The surface that the binder covers on this FkbM family methyltransferase runs from a helix near the N-terminus, across a cluster of acidic residues, to a group of loops bearing aromatic, aliphatic and polar side chains. The minibinder, 78 residues long, lays its second helix along this stretch. Every structure and outcome here comes from a computer prediction, not an assay.

Target sequence: MNIFRAIQQADPGFVPACIFDIGANVGQTHAQARFVYPKATIHSFEPVTATFEKLAEALAPYPHSFAHRLAFAARPGRALMQARPGGVMNRILDAPPANKAIPTEEVEVVTGETFCARHSIAEIGILKVDTEGHDLDVLVGFRDMLAARRIAYVEVECGISPRNLMHVPFARIADFMFAMGYGLFGLYPGGVHPQGYANLNTGKRERGIWYGNAVFVAEPWPEDAIPM

Starting binder: GEAEQKLKEDVAQAVEDYKQRLEDAKDDLQEKLDAISGSPNLHDFDVVYYEYQKKLSLAADLLEANVDIAIMPYRAAQ

The two are predicted to dock like this:
Amino acid sequence: MNIFRAIQQADPGFVPACIFDIGANVGQTHAQARFVYPKATIHSFEPVTATFEKLAEALAPYPHSFAHRLAFAARPGRALMQARPGGVMNRILDAPPANKAIPTEEVEVVTGETFCARHSIAEIGILKVDTEGHDLDVLVGFRDMLAARRIAYVEVECGISPRNLMHVPFARIADFMFAMGYGLFGLYPGGVHPQGYANLNTGKRERGIWYGNAVFVAEPWPEDAIPM
Amino acid sequence: GEAEQKLKEDVAQAVEDYKQRLEDAKDDLQEKLDAISGSPNLHDFDVVYYEYQKKLSLAADLLEANVDIAIMPYRAAQ
């Protein structure tokens, strides 16, 4: 699902000056954003060295696109991360993995507030987060900008099924975002567990959605929007 | 014209790469399922199927990205 097209279609007057792509992988999200918003400044973040090198190569032709080898969290520092080459599930680890064959990498960690202050970024049009289970911690690192409504749209990958132990549950993400003064713009299913869970993208009846992309928007709640 | 033929060729290549990524993801899934065959832990299967779904999602995103990249020069010439 290309959330940039969804935002453009629903809010055609919105033109982001700045887009953050956290967990950028090899730059596929950057390409989607650049196609929809050709003039935006795009910051893409991928902390795993081998993946970052592919990201940097993909962004190199674009003078307003910047690749960063950084992870985000609620506190700055350093963290241990899975570093499987070509991996789609690399994540920050609380402790070294029991399986010593799993490659790991120590990565630099920043908060959204620290990074934005360093780079003189006052506002973010679209903040996209996909960090394989650390997404709420990333959002907490942006809490001052969120509370000030300096971030217009936030997309985050959330767990929907109670069996999904890989993501932060949607309910926890939503509680945080609603407390920051954001509403739910949309919820877009990402995948369905093959053993009987639904894929809402196909419209097929299944038992449930396993994960999804939730999009939140900084807007006044309906009493200001309802005609008198 | 030549611009239209280039676009057509680039899209065809993106589709072929996508098909190859789907086959690779299917082969990886089967290999990993074989490796955990008979496991009593349902979570082992949840992890393998989740990884497969993420690989399918990445393949679809890369297809869209490569098509969008192919279209950009054609759109700019309009």

The target's helix presents Q28, Q32 and F35. Its acidic cluster comprises D130, E132 and E157, and its loops supply V88, M89, R163 and the segment from G190 to N201.

## Positions 62 and 71

The first mutant combines L to E at position 62 with I to K at position 71. Binder L62 rests against target Q28, and I71 against target F35. In this variant, the predicted hold on the target is far weaker, and no reliable pose emerges. Charges probably suit these packing sites poorly, though either replacement could be responsible. The starting design stays.

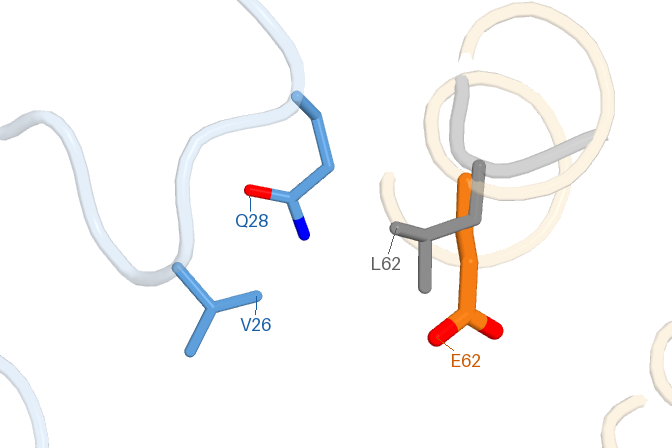
L to E at position 62 near target V26 and Q28, with the old side chain gray, the new one orange and target residues blue. Dashes in these pictures mark polar contacts in a single prediction; the discussion ignores those that don't recur across predictions.

## Position 64

E to V at position 64 replaces a glutamate that hydrogen-bonds to target N2, touches Q32 and forms a salt bridge with R5. As a result, predicted affinity decreases, and the mutant is dropped. Valine only grazes target Q32, and its inability to make polar contacts is the likely cost.

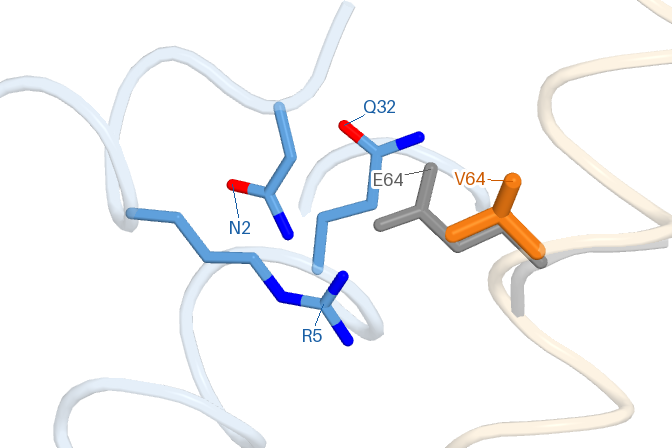
E to V at position 64, with target N2, R5 and Q32.

## Positions 42 and 68

L to Q at position 42 comes with D to L at position 68. The leucine lies against target R163, while the aspartate pairs with target R5 and touches F35. Modelled binding moves upward, making this the best design so far.

Binder Q42 makes only glancing contacts, whereas L68 settles against target Q32 and F35. A nonpolar partner for that aromatic ring plausibly outweighs the lost salt bridge and the lost hydrogen bond from binder D61 to target Q32, but this mutant cannot separate the replacements.

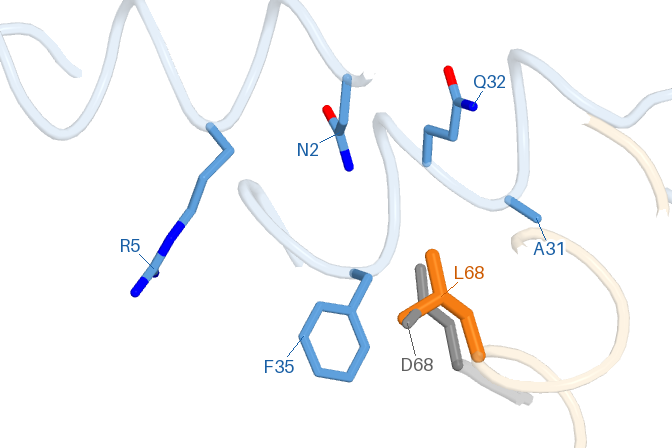
D to L at position 68, with target R5, Q32 and F35.

## Positions 51 and 54

Next are E to Y at position 51 and K to F at position 54. The glutamate touches target M89; the lysine lies against target V88 and Y211 and forms salt bridges with D130, E132 and E157. The pair is predicted to make the binder stick far less tightly and is discarded. No dependable pose remains to inspect, but phenylalanine cannot balance the acidic cluster, a likely liability whatever the tyrosine does.

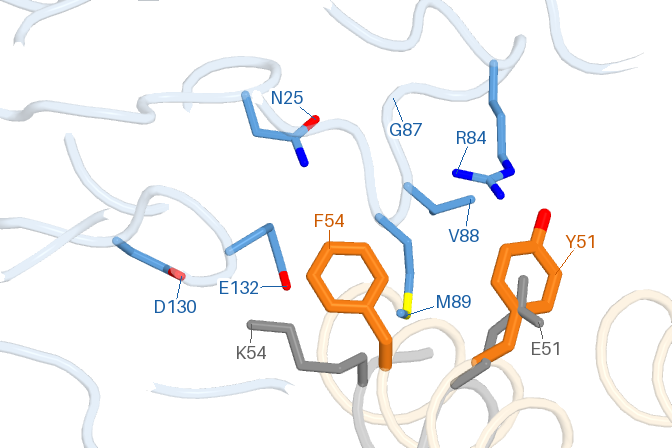
K to F at position 54 and E to Y at position 51, with target V88, M89, D130 and E132.

## Position 58

L to V at position 58 shortens a side chain that sits against target Q28 and V88. The computed hold on the target is weaker, so leucine stays. Valine scarcely reaches either residue, suggesting that length matters as well as hydrophobicity.

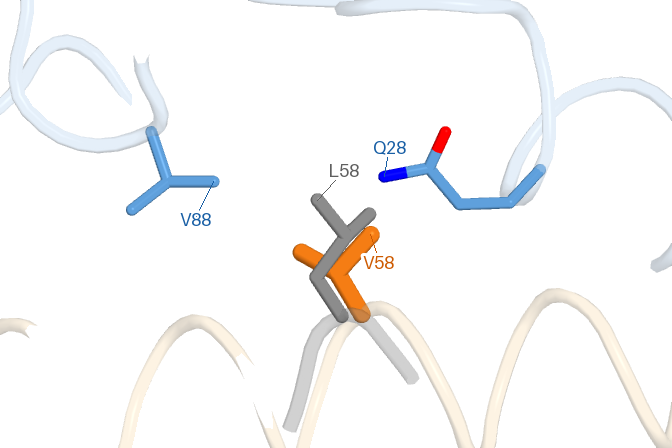
L to V at position 58, with target Q28 and V88.

## Positions 57 and 75

This mutant carries S to H at position 57 and R to Y at position 75. The serine brushes target G190 and Y211, and the arginine leans on target F35. Predicted affinity decreases, and neither replacement is kept. The histidine gains hydrogen bonds to target Y211 and the G190 backbone, while the tyrosine finds no lasting partner. Losing the F35 contact, or accommodating a ring beside the loop, may cost more than those bonds return.

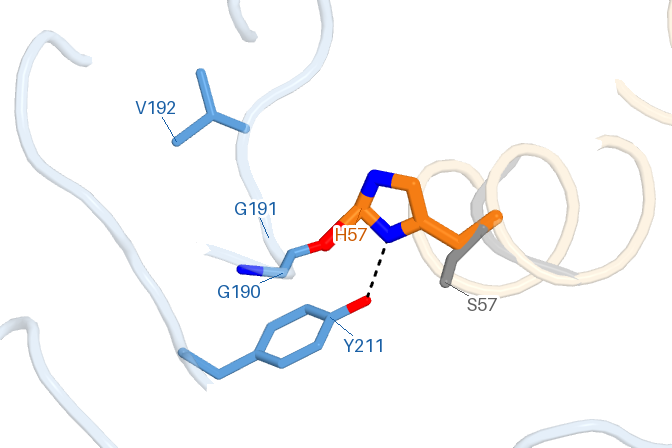
S to H at position 57, with target G190 and Y211.

## Positions 61 and 64

D to N at position 61 accompanies E to D at position 64. Binder D61 touches target Q28, and E64 hydrogen-bonds to target N2 and Q32. Per the model, binding moves neither up nor down, so the best design so far stands. The asparagine keeps the Q28 contact, and both new side chains hydrogen-bond to target Q32, perhaps offsetting the lost bond to N2.

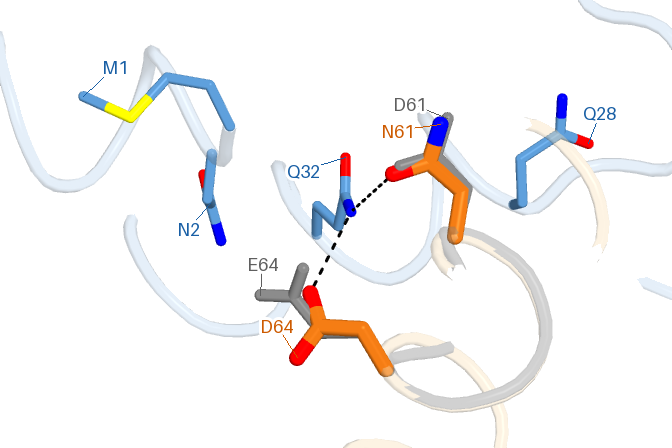
D to N at position 61 and E to D at position 64, with target N2, Q28 and Q32.

## Positions 61 and 64 again

D to S at position 61 and E to Q at position 64 alter the same contacts with target Q28, N2 and Q32. Put simply, the binder is expected to stick far less tightly, and the mutant is set aside. It has no trustworthy pose. Serine may be too short for target Q28, or the binder may need an acid at one of these positions.

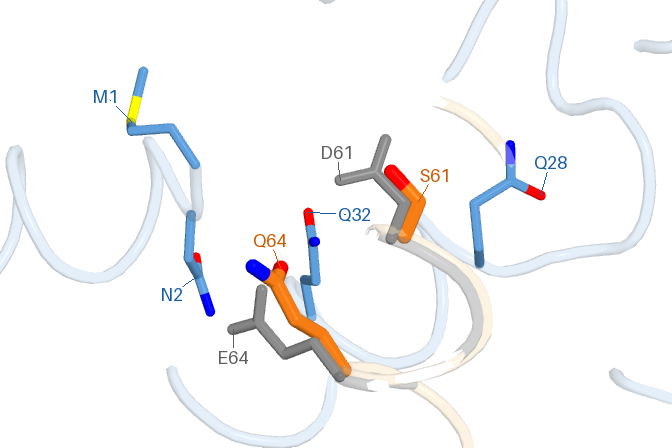
E to Q at position 64 and D to S at position 61, laid onto the earlier design's pose, with target N2, Q28 and Q32.

## Position 47

V to I at position 47 enlarges a residue that just reaches target M89 and M166. The predicted hold is essentially unchanged, and valine remains. Isoleucine only skims target M89, so its extra carbon apparently adds no useful packing.

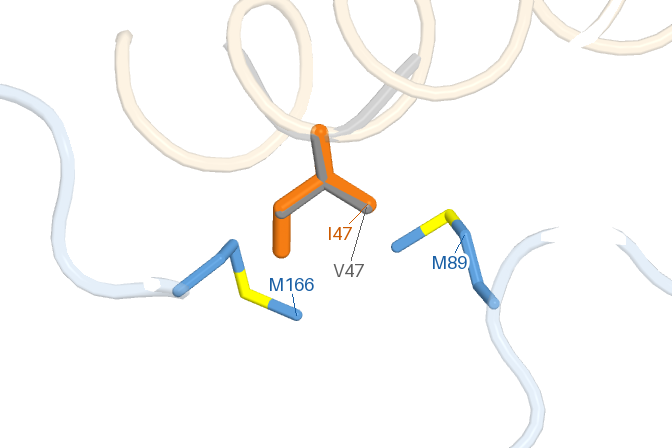
V to I at position 47, with target M89 and M166.

## Position 55

K to H at position 55 replaces a lysine lying along target V88. Computed affinity holds, and the replacement is not adopted. Histidine makes the same contact, suggesting that this site does not depend on a full positive charge.

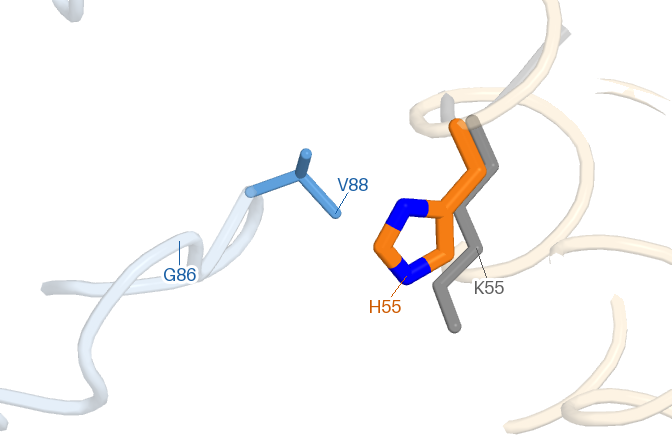
K to H at position 55, with target G86 and V88.

## Positions 49 and 64

Y to H at position 49 is paired with E to D at position 64. The tyrosine rests on target Y197, and the glutamate hydrogen-bonds to target N2 and Q32. Modelled binding moves upward, and this becomes the best design so far.

The histidine fits against target Y197, A198 and L200 and hydrogen-bonds to the A198 backbone. The aspartate keeps the bond to target Q32, and binder L56 now meets target V192. The closer fit to the loop is the likelier cause, although the histidine is not tested alone.

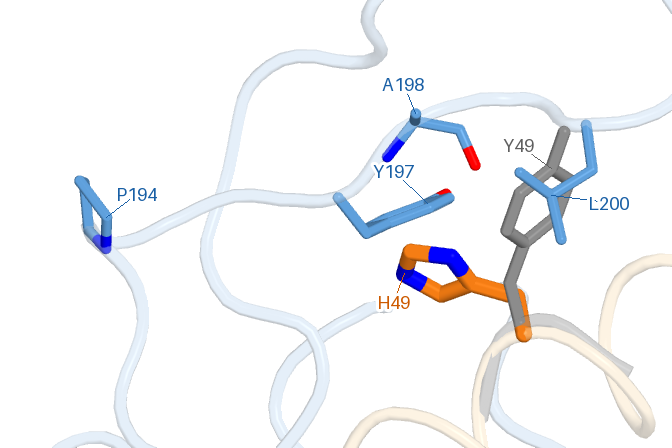
Y to H at position 49, with target Y197, A198 and L200.

## Positions 42 and 57

Here Q to H at position 42 joins S to Y at position 57. The glutamine by now hydrogen-bonds to target N199, while the serine lightly touches target G191, V192 and Y211. The binder is predicted to stick far less tightly, and both replacements are dropped. The histidine loses the N199 bond, and the tyrosine presses on target G190. Binder H49 and L56 lose their packing with target A198 and V192, as though bulk at position 57 disturbs the fit along the loop.

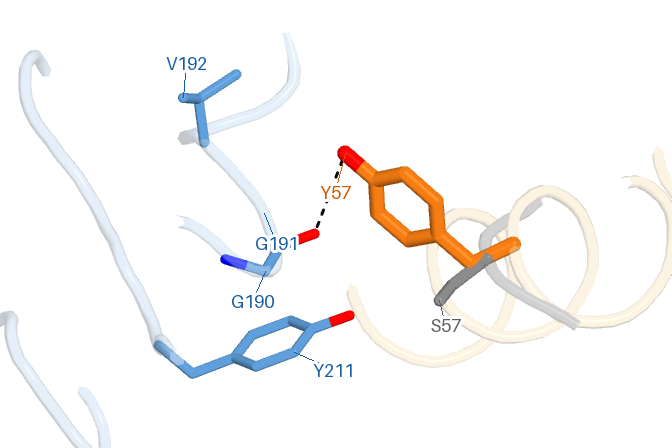
S to Y at position 57, with target G190, G191, V192 and Y211.

## Position 68

L to D at position 68 restores the starting residue where leucine covers target Q32 and F35. In this variant, the modelled hold is weaker, so leucine is retained. Aspartate regains the salt bridge with target R5 and still touches F35, but binder D64 loses its bond to target Q32. This isolated reversal supports leucine's part in the earlier gain, probably through nonpolar packing.

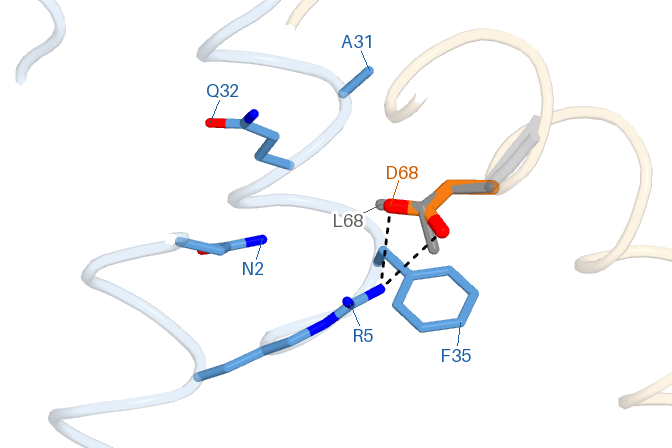
L to D at position 68, with target R5, Q32 and F35.

## Positions 42 and 45

Q to E at position 42 and F to Y at position 45 act on a hydrogen bond to target N199 and a contact with target N201, respectively. Predicted affinity holds, and neither is carried forward. The glutamate forms a salt bridge with target R163, but the tyrosine hardly meets N201, and binder H49 loses its backbone bond to target A198. The gains and losses may cancel.

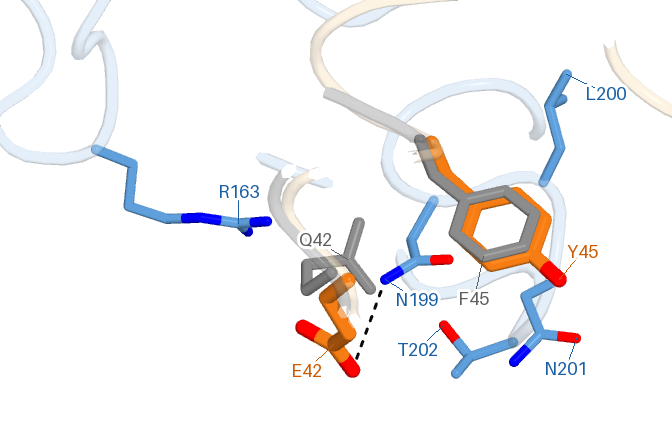
Q to E at position 42 and F to Y at position 45, with target R163, N199 and N201.

## Position 73

P to K at position 73 changes a residue with no persistent target contact. Per the model, binding moves upward, giving a new best design so far. Lysine makes no lasting contact either, but neighboring binder M72 gains one with target R34. Proline lacks the backbone NH needed for helical hydrogen bonding, so removing it may steady this end of the helix.

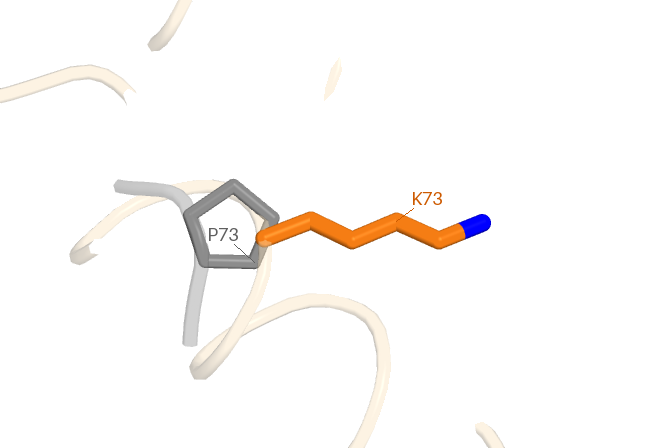
P to K at position 73, with no target residue close enough to draw.

## Position 45

F to L at position 45 removes a ring that rests against target N201. The binder is expected to stick about as before, and phenylalanine stays. Leucine has no stable partner, and some other packing lapses, including binder H49 against target Y197. These contacts seem to contribute little.

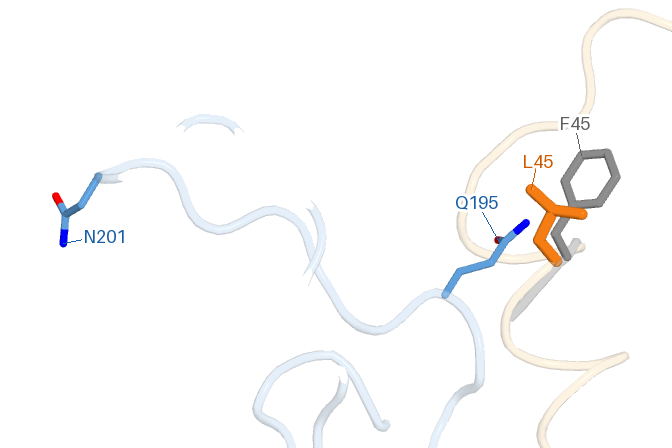
F to L at position 45, with target Q195 and N201.

## Positions 54 and 68

K to V at position 54 is combined with L to W at position 68. The lysine pairs with the target's acidic cluster, and the leucine contacts target Q32 and F35. The predicted hold is far weaker, and the mutant is rejected. Valine keeps only the contact with target V88, and tryptophan only that with F35. The lost salt bridges are the likeliest cause, though the bulky tryptophan may contribute.

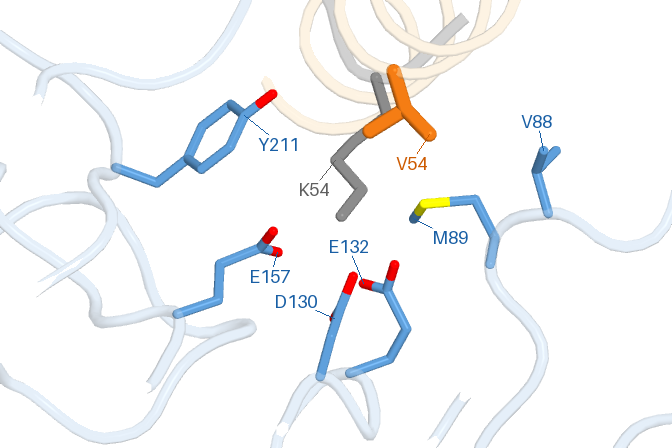
K to V at position 54, with target V88, D130, E132 and E157.

## Positions 45 and 64

This mutant has F to Y at position 45 and D to E at position 64. The phenylalanine touches target N201, and the aspartate hydrogen-bonds to target Q32. Computed affinity holds, and the pair is not adopted. The tyrosine shifts to target L200 and the glutamate adds a bond to target N2, while binder H49 loses its bond to target A198, possibly an even trade.

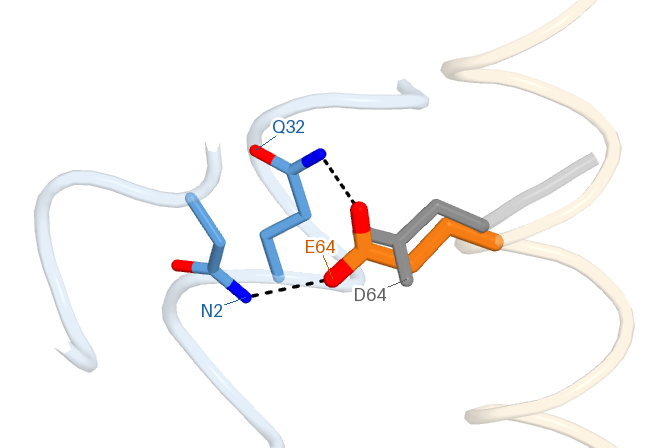
D to E at position 64, with target N2 and Q32.

## What the target wants

The best design overall is predicted to bind far better than the start. It carries L to Q at position 42, Y to H at position 49, E to D at position 64, D to L at position 68 and P to K at position 73.

Final binder: GEAEQKLKEDVAQAVEDYKQRLEDAKDDLQEKLDAISGSPNQHDFDVVHYEYQKKLSLAADLLDANVLIAIMKYRAAQ

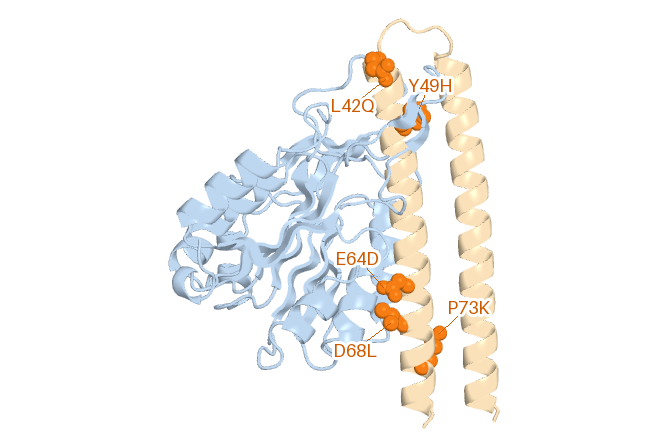
The whole final complex, with the target pale blue, the binder pale orange and side chains that differ from the start as orange spheres.

At the center, the predictions favor a long, positive side chain at binder position 54, facing target D130, E132 and E157. Both mutants lacking this lysine fare far worse, although each carries another replacement. Nearby, binder Y50 hydrogen-bonds to target E132 and H167, and binder D46 pairs with target R163; neither is varied, so their importance is inferred from contacts alone.

Along the target's helix, the predictions favor leucine at binder positions 58 and 68 and, less certainly, nonpolar residues at 62 and 71. Either acid serves at position 64, hydrogen-bonding to target Q32, with aspartate or asparagine at 61. At the loop around target A198, they lean toward histidine at binder position 49 and a small residue at 57. Positions 45, 47 and 55 tolerate the replacements tried.

The predictions argue against proline at binder position 73, valine at 58 or 64, bulk at 57, and removing the acids at 61 and 64 together. They also discourage giving up nonpolar packing at position 68 for a salt bridge.